# Mutating a minibinder against a Streptomyces hemerythrin domain-containing protein

The target is a hemerythrin domain-containing protein from Streptomyces.

Target sequence: MTHGTGVIAEIRADHREAQERIARLEALPVEDLRCRALADELTALLVRTAVAEETHVYPVVRERLGNGRELADQEVSAHTRIEEILKELEDLEADDPRFTEGLSTLKSVVSAQALDEEVRLLPELARACSEQELNTLGQLVRRTKETAPTRPHPSLPTAPPAITFVAPGVGFVDRLRDTLSGRPH

Starting binder: SLADRLLDEFQAKMEAYLEEVAGEIKDPQKVTDVYGLASLKFFIAAENGEASIDASMDEFKAKIQDVIAQ

The two are predicted to dock like this:
């Protein structure tokens, strides 16, 4: 049994992982010391997924789908909103009431974006791309995640060409800061 | 921290500039390196209370224009 690791499967897996991490975070007691670390790991997951999709997937969507620009712009708008929420959470302790409120908002926005992408965008992408193209996109997405930012950057460019060279630079700085501060990703 | 906030602001300005000149860039890897080093230099200065966003942006723009000219 071998299953393709094409970009559609990759995106669905990331959506499930994010939802699982949000659920685990919600299940912890408010004052649990693990809350901050789990939120930081969730942040890194959401950010690297967003950057990889903006770098490789949405340009194809814009090019090949009849309403591709509108589909891609909707997802980018949702990514920016997610990163803004994550940025606000970054300076909050887990026992701050705004942390719990922000997590609830994050869950809502993340769930809505995942559903919209899986229902509206991914089926059209699957019809517009060959299996080989989807596999190539999956490989590119995985490669980009390795160098993507680990912290929220709402001002980051969201499309090529700029994202292709800005995002790795940001990712390098983020990872160095994470190492120096002990922040997981 | 104050240094983290200052770095965020500096990076946002560098990113806006890079988006403005993205079509002129022939060597994206060199731009990535310049961006990363400028960020680190700025962060160290900010930790020491010595950072100037305006001065750092002037230096950054000059370095990017050198890369573009190559």
């Amino acid at each position: 049994m071998t299953h393709g690791t094409g970009v559609i499967a990759e995106i669905r897996a990331d959506h499930r992982e994010a939802q699982e991490r949000i659920a685990r975070l919600e299940a912890l007691p408010v004052e649990d010391l693990r809350c901050r670390a789990l939120a930081d790991e969730l942040t890194a997951l959401l950010v690297r997924t967003a950057v990889a999709e903006e770098t490789h997937v949405y340009p194809v969507v814009r090019e090949r789908l009849g309403n591709g620009r509108e589909l891609a712009d909707q997802e980018v708008s949702a990514h920016t909103r997610i990163e803004e929420i994550l940025k606000e959470l970054e300076d909050l302790e887990a026992d701050d009431p705004r942390f719990t409120e922000g997590l609830s908002t994050l869950k809502s926005v993340v769930s809505a974006q995942a559903l919209d992408e899986e229902v509206r965008l991914l089926p059209e992408l699957a019809r517009a791309c060959s299996e080989q193209e989807l596999n190539t996109l999956g490989q590119l997405v995985r490669r980009t995640k390795e160098t993507a930012p680990t912290r929220p950057h709402p001002s980051l460019p969201t499309a090529p060409p700029a994202i292709t060279f800005v995002a790795p630079g940001v990712g390098f700085v983020d990872r160095l800061r994470d190492t120096l501060s002990g922040r997981p990703h | 921290s104050l240094a983290d906030r200052l770095l965020d602001e500096f990076q946002a300005k560098m990113e806006a500039y890079l988006e403005e000149v993205a079509g002129e860039i022939k060597d994206p890897q060199k731009v990535t390196d310049v961006y990363g080093l400028a960020s680190l230099k700025f962060f160290i200065a900010a930790e020491n209370g010595e950072a100037s966003i305006d001065a750092s942006m002037d230096e950054f723009k000059a370095k990017i224009q050198d890369v573009i000219a190559q």

All structures and binding effects described here are computed predictions, not laboratory measurements.

## Leu18Val

Q: Leu18, in the binder's first helix, rests against target Phe165 and Val166. Is Leu18Val harmful or helpful?

A: Harmful, by prediction, so the starting design remains the incumbent. Valine reaches both residues too, but is shorter and less suited to a helix, which may explain the loss.

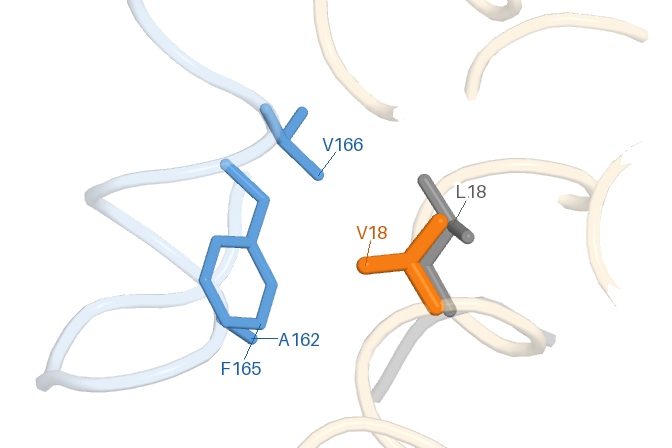
Leu18Val, with the old side chain gray, the new one orange, and target Ala162, Phe165 and Val166 blue. The close-ups each come from a single predicted structure, whose polar contacts are dashed; a bond that most other predictions lack is treated as absent in the text.

## Glu19Arg

Q: Binder Glu19, in helix 1, grazes target Pro157 and Ala162. Briefly: Glu19Arg and predicted binding?

A: Impairs it greatly. The candidate cannot be placed reliably on the target, so no contacts explain the result. Perhaps glutamate's length and charge both matter.

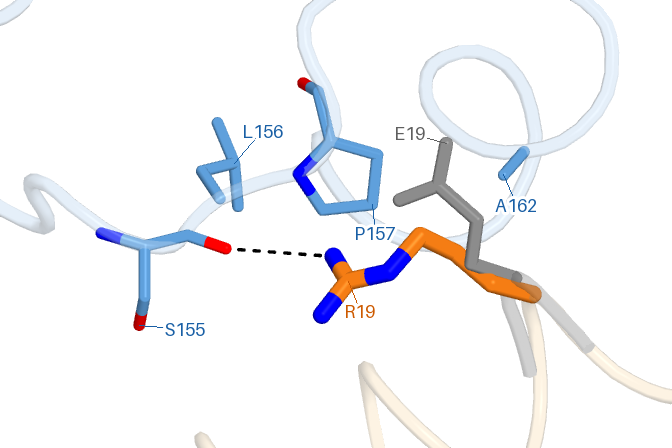
Glu19Arg with target Ser155, Leu156, Pro157 and Ala162.

## Leu7Asp

Q: Binder Leu7, in helix 1, lies against target Arg177. How does Leu7Asp affect recognition of the target?

A: Predicted recognition suffers badly, and no dependable bound arrangement emerges. Although aspartate could in principle pair with arginine, leucine's nonpolar fit along that side chain probably matters more.

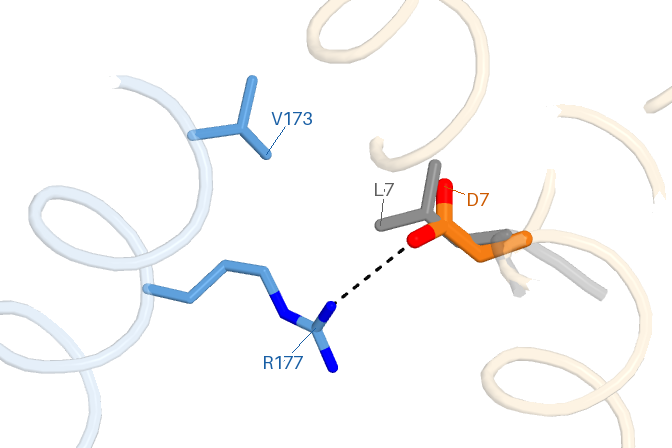
Leu7Asp with target Val173 and Arg177.

## Phe43Leu

Q: Binder Phe43, in helix 2, only brushes target Arg177. Does Phe43Leu tend to improve or spoil binding?

A: It is predicted to improve it greatly, and this candidate becomes the incumbent. Leucine settles against Arg177, perhaps because it fits where a rigid ring cannot.

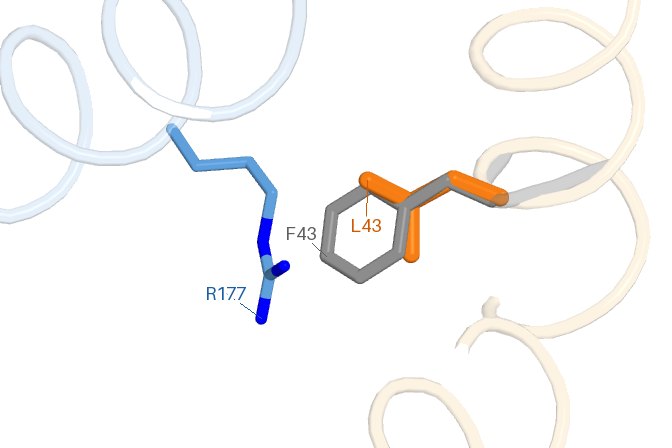
Phe43Leu with target Arg177.

## Leu7Phe

Q: In the incumbent, Leu7 still contacts target Arg177. Does Leu7Phe weaken binding?

A: Yes, modelled binding falls sharply. The ring touches target Val173 as well as Arg177, and binder Gln11 gains a hydrogen bond to target His153. These gains do not explain the loss; the site may prefer leucine's size and shape.

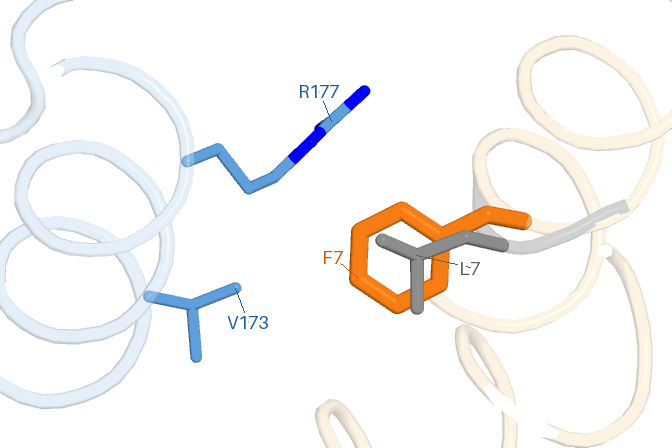
Leu7Phe with target Val173 and Arg177.

## Thr32Leu

Q: Binder Thr32, in helix 2, hydrogen-bonds to the backbone of target Phe165 and touches Pro168. Is Thr32Leu harmful or helpful?

A: Very harmful, the prediction suggests. Leucine contacts target Phe165, Pro168 and Gly169 but cannot make the hydrogen bond, a likely cause of the drop.

Elsewhere, binder Glu15, Leu40 and Leu43 lose contact with target Pro157, Phe172 and Arg177, respectively. Binder Asp8 gains packing against target Lys87 and a salt bridge to Arg177, but comes near the like-charged Glu90.

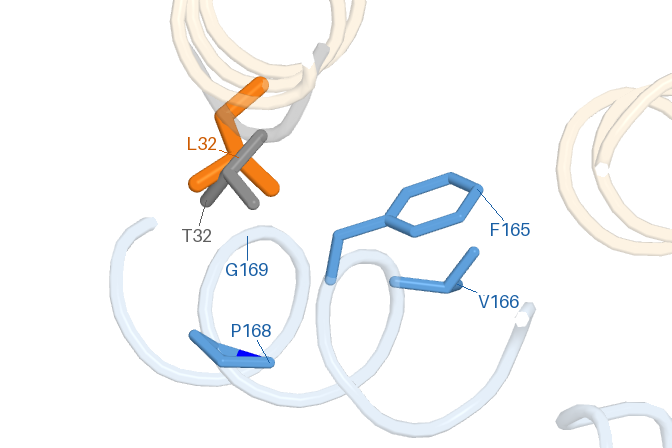
Thr32Leu with target Phe165, Val166, Pro168 and Gly169.

## Asp4Lys

Q: Binder Asp4, early in helix 1, forms a salt bridge with target Arg177. Briefly: Asp4Lys and predicted binding?

A: Impairs it severely, leaving the binder's placement uncertain. Reversing the charge presumably turns attraction to Arg177 into repulsion.

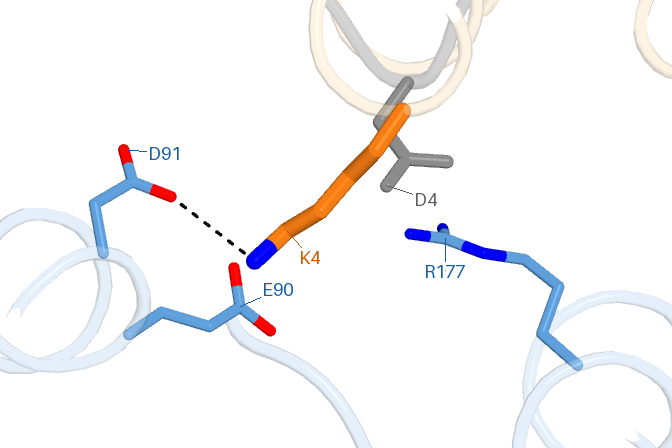
Asp4Lys with target Glu90, Asp91 and Arg177.

## Thr32Val

Q: Binder Thr32 hydrogen-bonds to the target's Phe165 backbone and leans on Pro168. What does Thr32Val do to recognition?

A: Computed recognition suffers greatly. Valine touches Phe165 and Pro168 and has nearly threonine's shape, but a methyl replaces the hydroxyl. That points to the lost hydrogen bond as the cause.

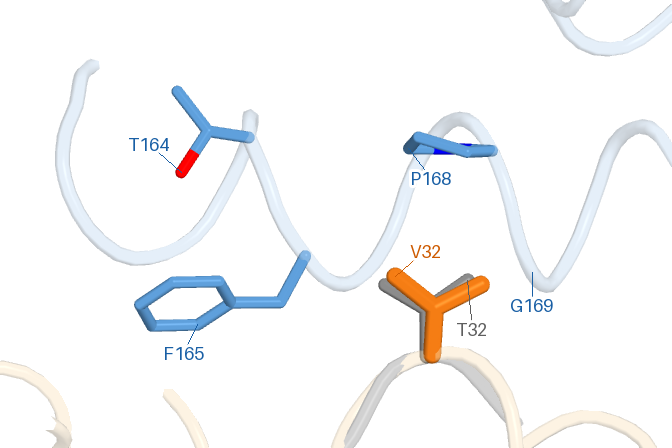
Thr32Val with target Thr164, Phe165, Pro168 and Gly169.

## Ala22Trp

Q: Binder Ala22, in helix 1, sits against target Ala162. Would Ala22Trp improve or spoil binding?

A: It is expected to weaken it. Tryptophan reaches target Pro161, Ala162 and Phe165, but binder Glu15 and Leu18 both lose target Val166, and Leu18 also loses Phe165. The bulky ring may prop the surfaces apart.

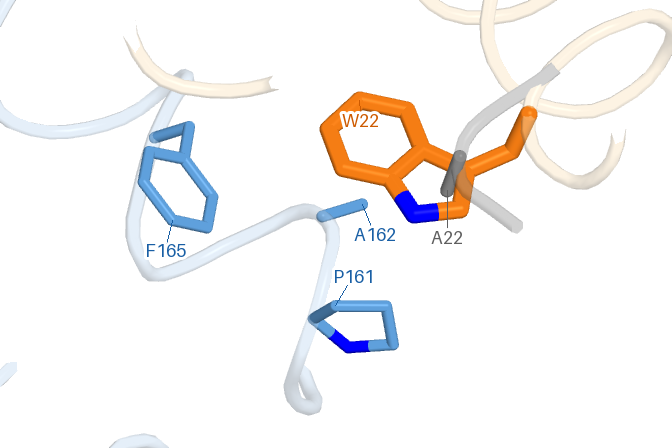
Ala22Trp with target Pro161, Ala162 and Phe165.

## Leu40Met

Q: Binder Leu40, in helix 2, meets target Phe172 and Leu176. Does Leu40Met weaken binding?

A: No, it strengthens predicted binding and joins Phe43Leu in the incumbent. Methionine keeps Leu176 and trades Phe172 for Val173. Its flexible, unbranched chain may follow this nonpolar target surface better.

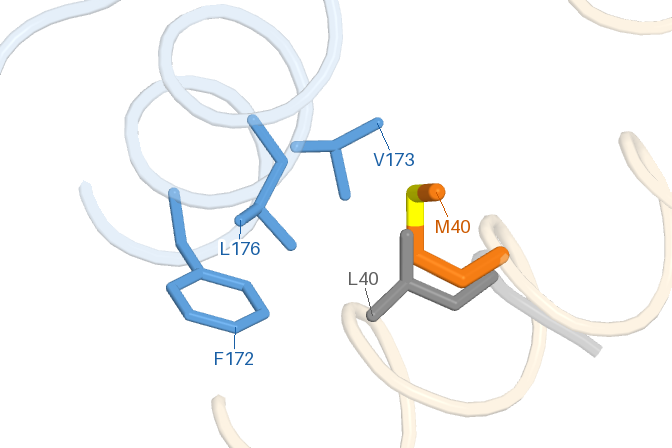
Leu40Met with target Phe172, Val173 and Leu176.

## Gly36Phe

Q: Binder Gly36, in helix 2, makes only glancing contact with target Gly169, Phe172 and Val173. Is Gly36Phe harmful or helpful?

A: Harmful, according to the prediction. The ring lies against target Phe172, Val173 and Leu176, so the contacts offer no clear reason. Glycine may simply let the helices approach more comfortably.

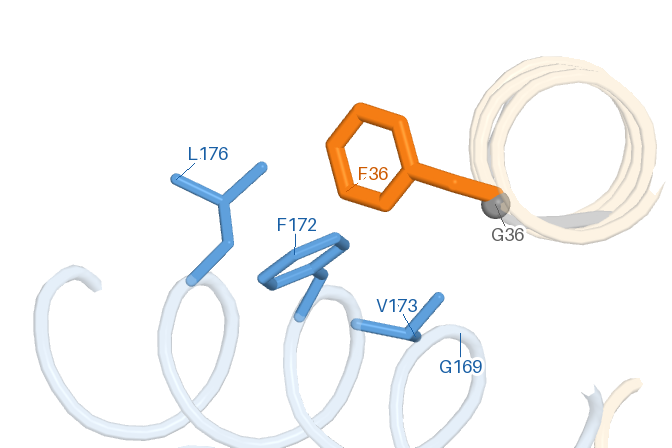
Gly36Phe with target Gly169, Phe172, Val173 and Leu176.

## Asp4Ser

Q: The incumbent's Asp4 still pairs with target Arg177. Briefly: Asp4Ser and modelled binding?

A: Impairs it greatly. Serine hydrogen-bonds to Arg177, but a neutral hydroxyl apparently cannot stand in for the negative charge.

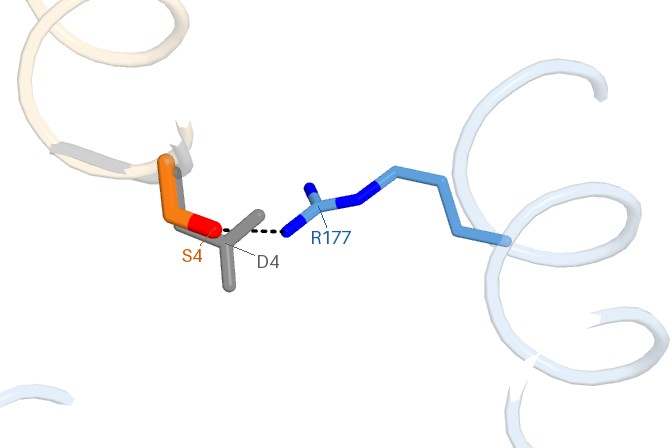
Asp4Ser with target Arg177.

## Glu19Asp

Q: Binder Glu19 now rests against target Pro157. How does recognition respond to Glu19Asp?

A: It is predicted to suffer badly. Aspartate keeps the charge and the Pro157 contact, but binder Glu15 loses a hydrogen bond to target Ser155. Glutamate's extra reach may help seat helix 1 against this target loop.

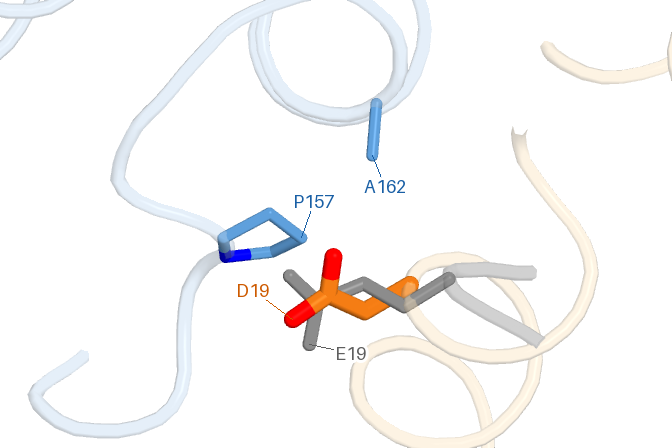
Glu19Asp with target Pro157 and Ala162.

## Tyr35Phe

Q: Binder Tyr35, in helix 2, lies over target Gly169 and Val170. Does Tyr35Phe tend to improve or spoil binding?

A: It improves computed binding and is carried into the incumbent. Phenylalanine keeps both contacts and adds target Val166. Without the hydroxyl, the ring probably suits this nonpolar patch better.

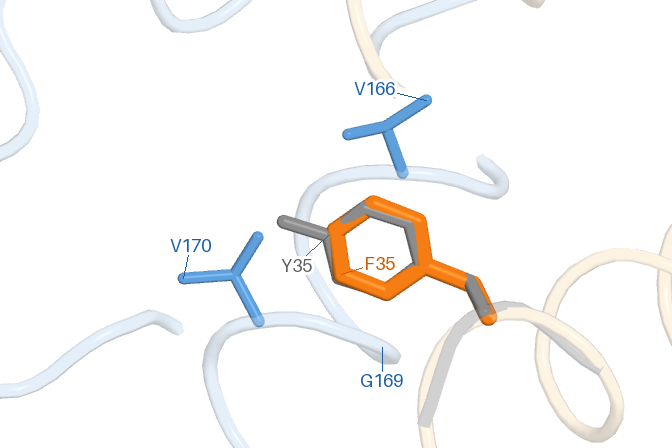
Tyr35Phe with target Val166, Gly169 and Val170.

## Pro28Leu

Q: Binder Pro28, near the start of helix 2, touches target Phe165. Does Pro28Leu weaken binding?

A: Yes, predicted binding drops steeply. Leucine still touches Phe165, so the contacts leave this unexplained. Proline's rigidity may help set the start of the helix.

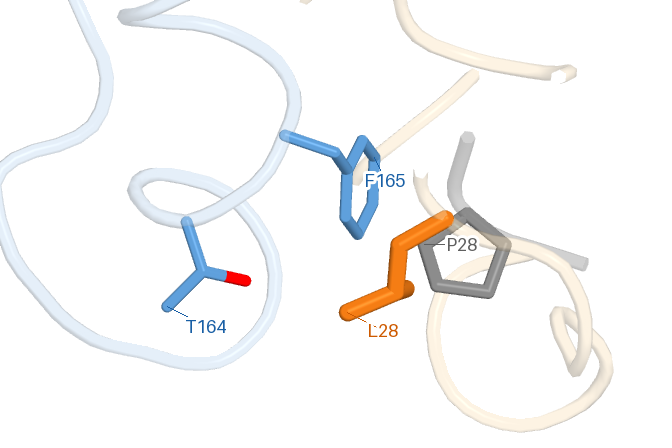
Pro28Leu with target Thr164 and Phe165.

## The final design

The best design carries Tyr35Phe/Leu40Met/Phe43Leu. It has a confidently modelled interface and is predicted to bind far better than the starting design.

Final binder: SLADRLLDEFQAKMEAYLEEVAGEIKDPQKVTDVFGLASMKFLIAAENGEASIDASMDEFKAKIQDVIAQ

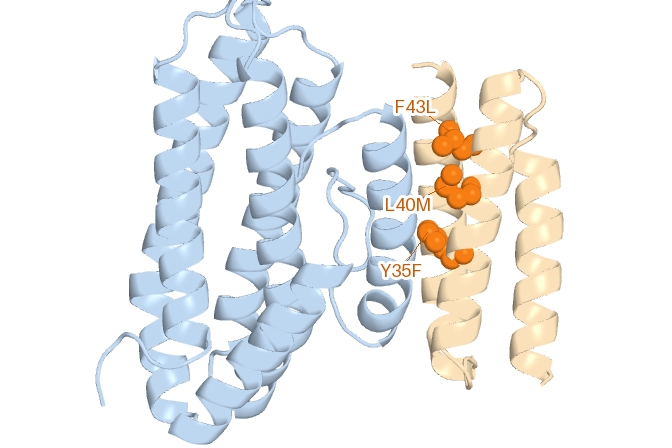
The final complex, with the target pale blue, the binder pale orange and the Tyr35Phe/Leu40Met/Phe43Leu side chains as orange spheres.

## What this target wants from a binder

The predictions favor well-fitted nonpolar side chains along the target stretch from Phe165 to Arg177. On binder helix 2, that means phenylalanine at 35, methionine at 40 and leucine at 43, with proline kept at 28 and glycine at 36. On helix 1, they favor leucine at 7 and 18. Binder Leu18, Ile25, Pro28 and Val31 cluster around target Phe165, though positions 25 and 31 are untested.

The favored polar residues on the binder are Asp4, for its salt bridge to target Arg177, Thr32, for its hydrogen bond to the target's Phe165 backbone, and Glu19, beside target Pro157. Binder Asp8 and Glu15, also untested, pair with target Lys87 and Ser155, respectively.

The predictions argue against removing the charge at binder position 4 or the hydroxyl at 32, putting aspartate at 7, shortening 18 or 19, reversing the charge at 19, and placing large rings at 7, 22 or 36. Those rings each touch more of the target, yet all lower predicted binding.